The target, an anti-sigma B factor antagonist from Rhodocyclales: MPGSGTQQMTPVGGITIYNAGELKAQLLQRLEETELLELDLSRVDELDSAGLQVLVLAKREAQRRQRHLAIVAHSAEVQEVFDLLGLARWFGDPMLMHADSHRAAAAREA

The starting binder, a nanobody: EVQLLESGGGEVQPGGSLRLSCAASGFTVSDDVMSWYRQAPGKQREWVSVILLSGLTMYAESVKGRFTISRDNAKNTLYLQMSSLRAEDTAVYYCARFPSLRLGKKSLSWGQGTLVTVKP

The site was largely helical. Target Leu52, Val56, Val81, Leu84, Leu85, Leu87 and Trp90 formed a hydrophobic surface, accompanied by polar Asp48, Ser49, Gln53 and Arg60. The nanobody met it with all three CDR loops and framework residues Tyr37 and Trp47. Numbering is sequential along each chain, with no antibody scheme. All structures and binding effects here are model predictions, and experiments might disagree.

## Step 1: Leu53 and Leu56

The first change was Leu53→Asn/Leu56→Phe in CDR2, where Leu53 lay against target Gln53, making a backbone hydrogen bond, and Leu56 touched target Arg60. Swapping in the pair gave a stronger predicted binder, which became the running best. Asn53 added a hydrogen bond to target Gln53, while Phe56 spanned target Val56, Arg60 and Trp90. Either the polar pairing or the ring's broader coverage could have helped.

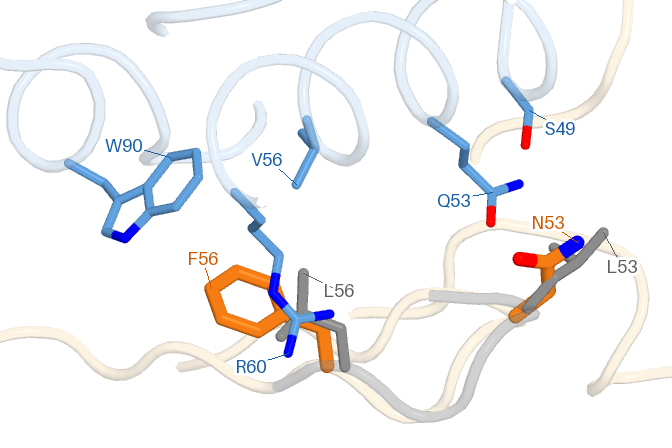
Leu53→Asn/Leu56→Phe, with old side chains gray, new ones orange, and target Ser49, Gln53, Val56, Arg60 and Trp90 blue. Throughout, dashed lines are the polar contacts of just the one model drawn; the description keeps to bonds found in a majority of the models.

## Step 2: Asp31

Asp31→Thr replaced a CDR1 residue that only grazed target Ser49 and Gln53. Under this substitution, predicted affinity went up, and it was carried forward. Thr31 merely brushed target Gln53, so the contacts did not explain the gain.

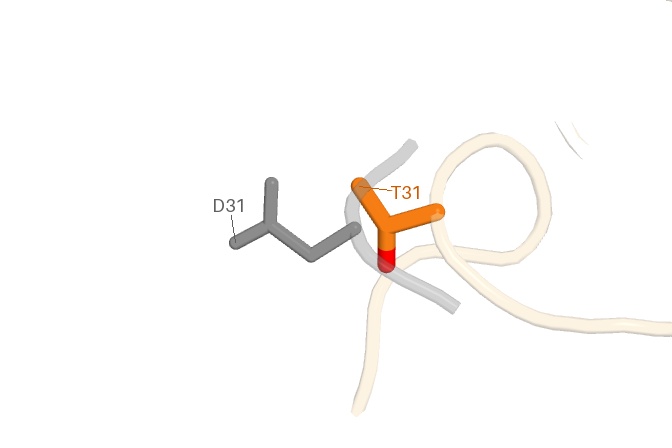
Asp31→Thr, with no target residue near enough to draw.

## Step 3: Gly104

Gly104→Arg put a long, charged side chain into CDR3, where glycine had skimmed target Glu46. The prediction was a decline from the running best. Arg104 hardly reached target Glu80, so the loop may have given up glycine's flexibility for little return.

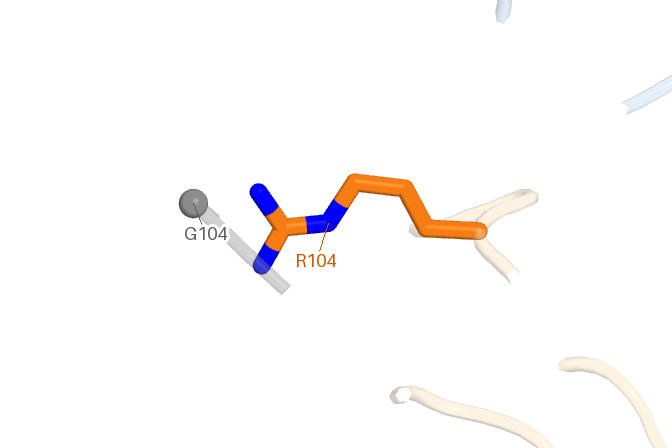
Gly104→Arg, with the old binder laid onto the new pose and no target residue within drawing range.

## Step 4: Ser54

Ser54→Asp changed a CDR2 residue in faint contact with target Gln53 and Arg60. With aspartate swapped in, the design was predicted to bind much like the running best, so serine stayed. Asp54 formed a salt bridge with target Arg60, and binder Pro99 and Ser100 gained backbone hydrogen bonds to target Ser49. The cost of stripping water from the charges may have cancelled the benefit.

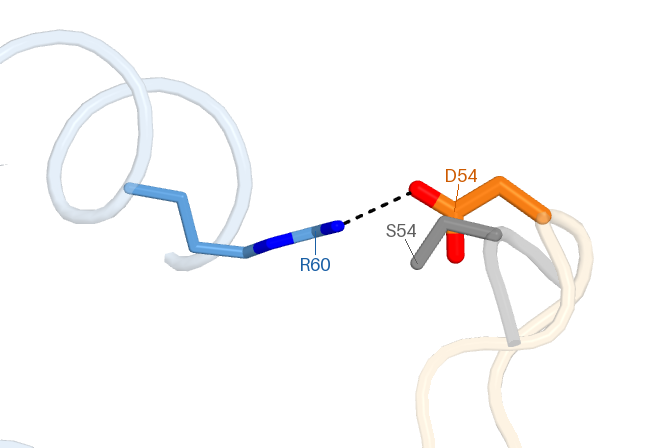
Ser54→Asp beside target Arg60.

## Step 5: Asp32 and Val33

Asp32→Trp/Val33→Tyr introduced two aromatics into CDR1. Asp32 had scarcely met target Ser49 and Gln53, whereas Val33 sat against both and against target Leu85. Under the pair, predicted affinity fell sharply. No reliable pose emerged, so crowding was only a guess, and neither substitution could be blamed alone.

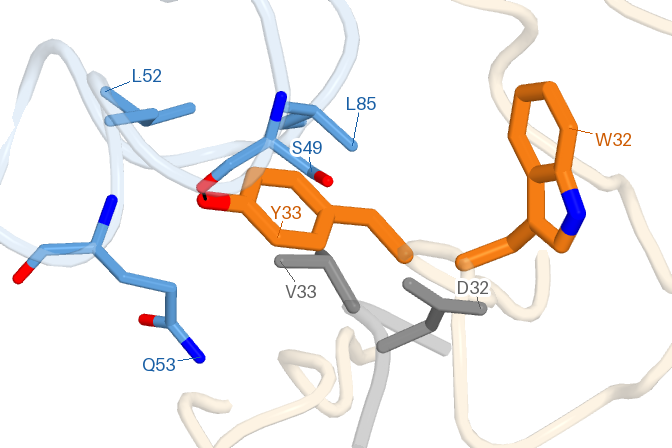
Asp32→Trp/Val33→Tyr with target Ser49, Leu52, Gln53 and Leu85.

## Step 6: Aspartate at 101

Leu101→Asp altered a CDR3 residue that rested on target Tyr18 and made a backbone hydrogen bond to target Asp48. The computed result was weaker binding than the running best. Asp101 lost both interactions and only grazed target Asp48, plausibly because the two carboxylates repelled each other.

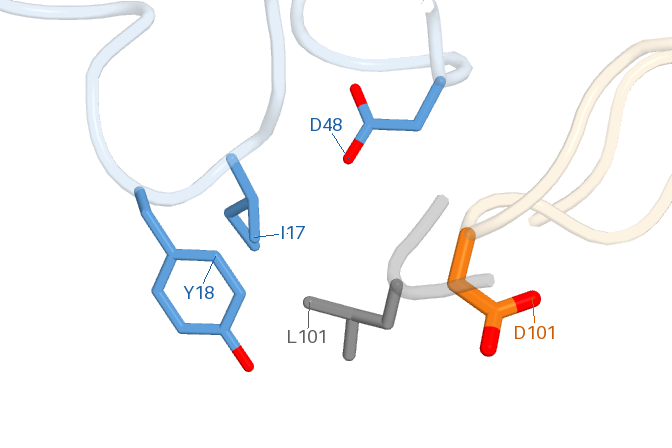
Leu101→Asp with target Ile17, Tyr18 and Asp48.

## Step 7: Isoleucine at 101

Leu101→Ile exchanged the same leucine, which contacted target Tyr18 and Asp48, for its isomer. This swap left a weaker predicted binder. Ile101 lay against target Ile17 and Tyr18, and binder Pro99 and Ser100 gained backbone hydrogen bonds to target Ser49, but the bond to target Asp48 disappeared. Branching closer to the backbone may have altered the loop's shape.

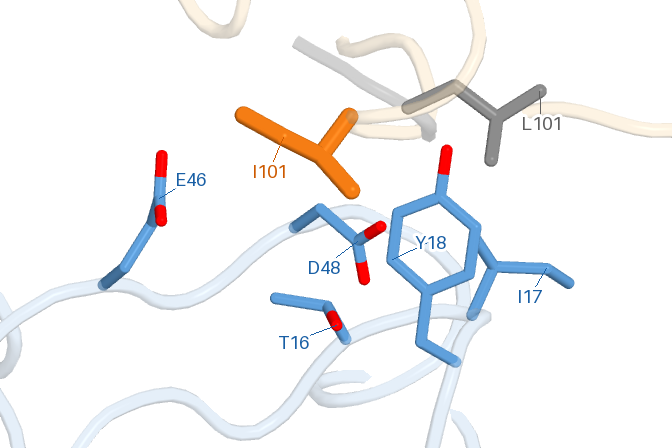
Leu101→Ile with target Thr16, Ile17, Tyr18, Glu46 and Asp48.

## Step 8: Tryptophan at 101

Leu101→Trp placed a large ring where leucine had met target Tyr18 and Asp48. Under it, modelled affinity went down. Trp101 only skimmed target Glu46 and Asp48, and the pose shifted. New hydrogen bonds formed in CDR2, but target Gln53 lost its contact with binder Val33 and its backbone bond with binder Asn53. Leucine's particular shape seemed to matter more than hydrophobicity alone.

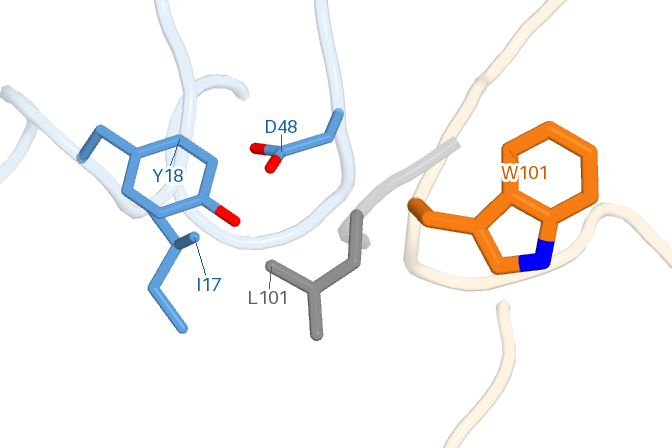
Leu101→Trp with target Ile17, Tyr18 and Asp48.

## Step 9: Lysine at 104

Gly104→Lys returned to the glycine that lightly touched target Glu46. Predicted affinity registered a decline from the running best. Lys104 made a salt bridge with target Glu77, but the binder shifted, trading contacts around target Gln53 and Asp48. As with arginine, the loop may have needed glycine's conformational freedom.

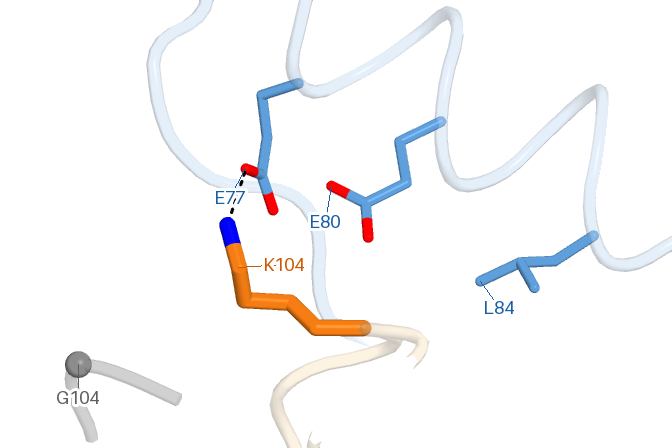
Gly104→Lys with target Glu77, Glu80 and Leu84, the old binder laid onto the new pose.

## Step 10: Phe56 and Leu108

Phe56→Leu/Leu108→Tyr changed the ring covering target Val56, Arg60 and Trp90, together with a CDR3 leucine resting on target Leu84. Swapping both in produced a far weaker predicted binder. Tyr108 still met target Leu84, whereas Leu56 lost target Trp90 and barely reached the other two. That lost packing was a likely cause, though the tyrosine may have contributed.

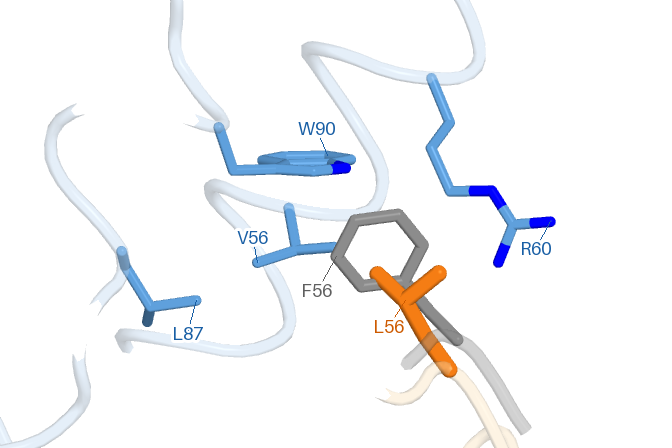
Phe56→Leu with target Val56, Arg60, Leu87 and Trp90.

## Step 11: Ser100

Ser100→Asp added a charge where CDR3 lay against target Ile17. Under this substitution, computed affinity dropped steeply. Asp100 held no stable contact, and the pose moved, taking binder Val33 and Asn53 off target Gln53. A carboxylate probably sat poorly between the target's hydrophobic Ile17 and acidic Asp48.

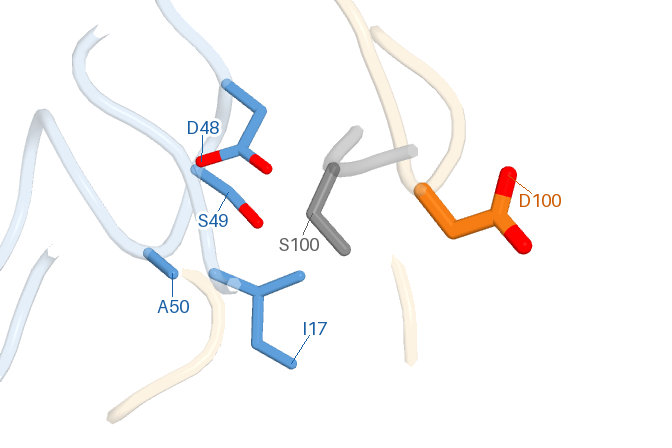
Ser100→Asp with target Ile17, Asp48, Ser49 and Ala50.

## Step 12: Ser54 and Phe56

Ser54→Ile/Phe56→Ser redistributed bulk within CDR2. Ser54 had grazed target Gln53 and Arg60, while Phe56 covered target Val56, Arg60 and Trp90. The prediction was a large decline from the running best. In a shifted pose, Ile54 lay against target Gln53 with a backbone hydrogen bond, and Ser56 hydrogen-bonded to target Arg60. These contacts apparently could not replace the ring's packing, although the two substitutions were not separated.

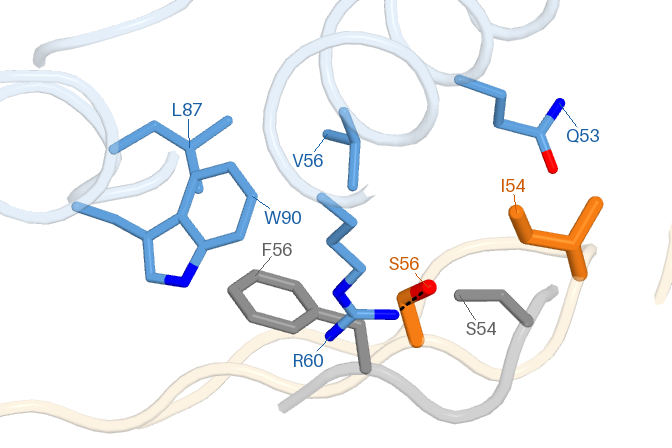
Ser54→Ile/Phe56→Ser with target Gln53, Val56, Arg60, Leu87 and Trp90.

## Step 13: Met58

Met58→His replaced a CDR2 side chain leaning on target Trp90. With histidine swapped in, the design was predicted to bind more strongly and became the running best. His58 contacted both target Leu87 and Trp90. A compact, flat ring may have fitted there with less loss of freedom than flexible methionine.

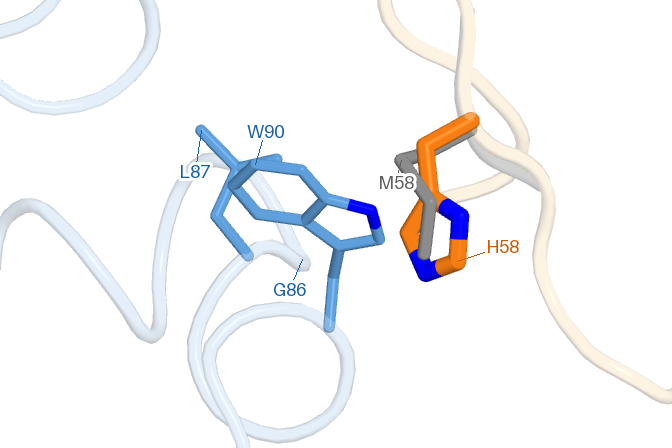
Met58→His with target Gly86, Leu87 and Trp90.

## Step 14: Binder Leu52

Leu52→Phe enlarged a CDR2 residue seated against target Gln53 and Val56. Under it, predicted affinity held steady, and leucine was retained. Phe52 additionally reached target Leu52 and Leu87, and binder Asn53 and His58 gained hydrogen bonds, but His58 lost its contact with target Leu87. The ring may largely have taken over packing its neighbour already supplied.

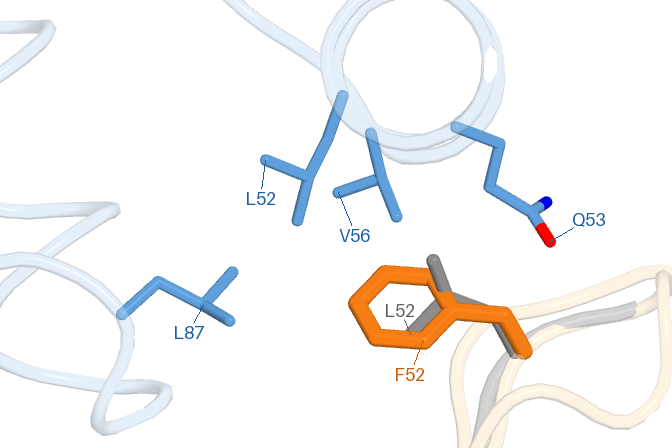
Binder Leu52→Phe with target Leu52, Gln53, Val56 and Leu87.

## Step 15: Phe56 and Leu108 revisited

Phe56→Ile/Leu108→Gln replaced the ring, which now touched target Leu87 as well as Val56, Arg60 and Trp90, and the leucine on target Leu84. Computed affinity came out far below the running best. Ile56 kept all those partners except Leu87, and Gln108 still touched target Leu84. The smaller side chain at 56, the polar amide against a hydrophobic residue, or both could have been responsible.

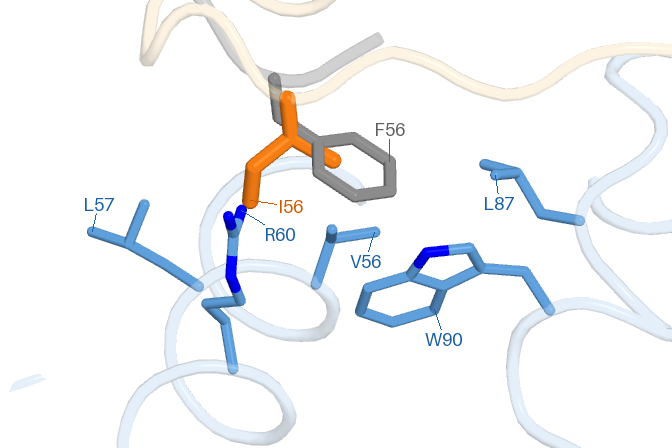
Phe56→Ile with target Val56, Leu57, Arg60, Leu87 and Trp90.

## Step 16: Phe56 alone

Phe56→Gln changed only the residue spanning target Val56, Arg60, Leu87 and Trp90. Swapping in glutamine left a much weaker predicted binder. Gln56 lay along target Arg60 and hydrogen-bonded to it, but lost the three hydrophobic partners. This isolated the position's importance and suggested that covering the nonpolar patch was what counted.

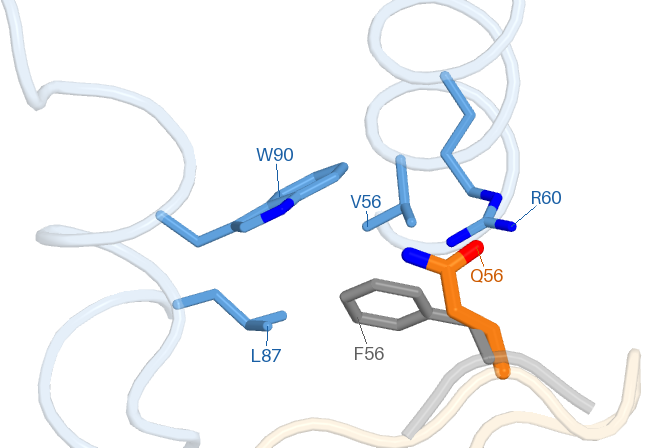
Phe56→Gln with target Val56, Arg60, Leu87 and Trp90.

## Step 17: Ser107

Ser107→Asp altered a CDR3 residue with no lasting target contact. Under it, modelled affinity went down. Asp107 found no steady partner either, but the pose shifted: binder Val33 left target Ser49 and Gln53 while other contacts formed. The effect was presumably indirect, through loop shape or charge.

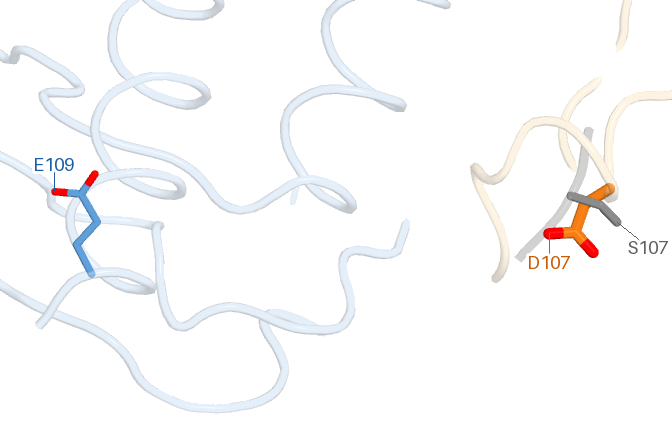
Ser107→Asp with target Glu109.

## The overall best and what the target wants

The best design came from step 13 and carried Asp31→Thr/Leu53→Asn/Leu56→Phe/Met58→His. It was predicted to bind far better than the start, with a confidently modelled interface.

Its sequence: EVQLLESGGGEVQPGGSLRLSCAASGFTVSTDVMSWYRQAPGKQREWVSVILNSGFTHYAESVKGRFTISRDNAKNTLYLQMSSLRAEDTAVYYCARFPSLRLGKKSLSWGQGTLVTVKP

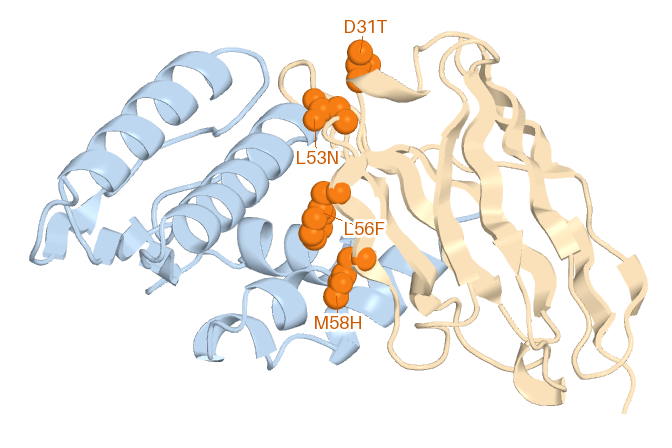
The final complex, with the target pale blue, the binder pale orange and side chains that differ from the start as orange spheres.

The predictions favored an aromatic ring at binder position 56, covering target Val56, Arg60, Leu87 and Trp90, with histidine beside it at 58. Asn53, introduced only alongside Phe56, offered target Gln53 a polar partner, and threonine was preferred to aspartate at 31 for unclear reasons. In CDR3, the predictions favored serine at 100, leucine at 101 and glycine at 104, with the loop making backbone hydrogen bonds to target Asp48 and Ser49. Binder Val33, Tyr37, Trp47, Leu52, Phe98 and Leu108 supplied much of the remaining hydrophobic packing, although only Leu52 was varied alone, and it tolerated phenylalanine.

The predictions argued against removing the ring at 56, placing aspartate at 100, 101 or 107, putting long basic side chains at 104, or enlarging 32 and 33 together. New salt bridges brought no predicted gain, and every variant that shifted the pose, each time pulling binder Val33 off target Gln53, fared worse.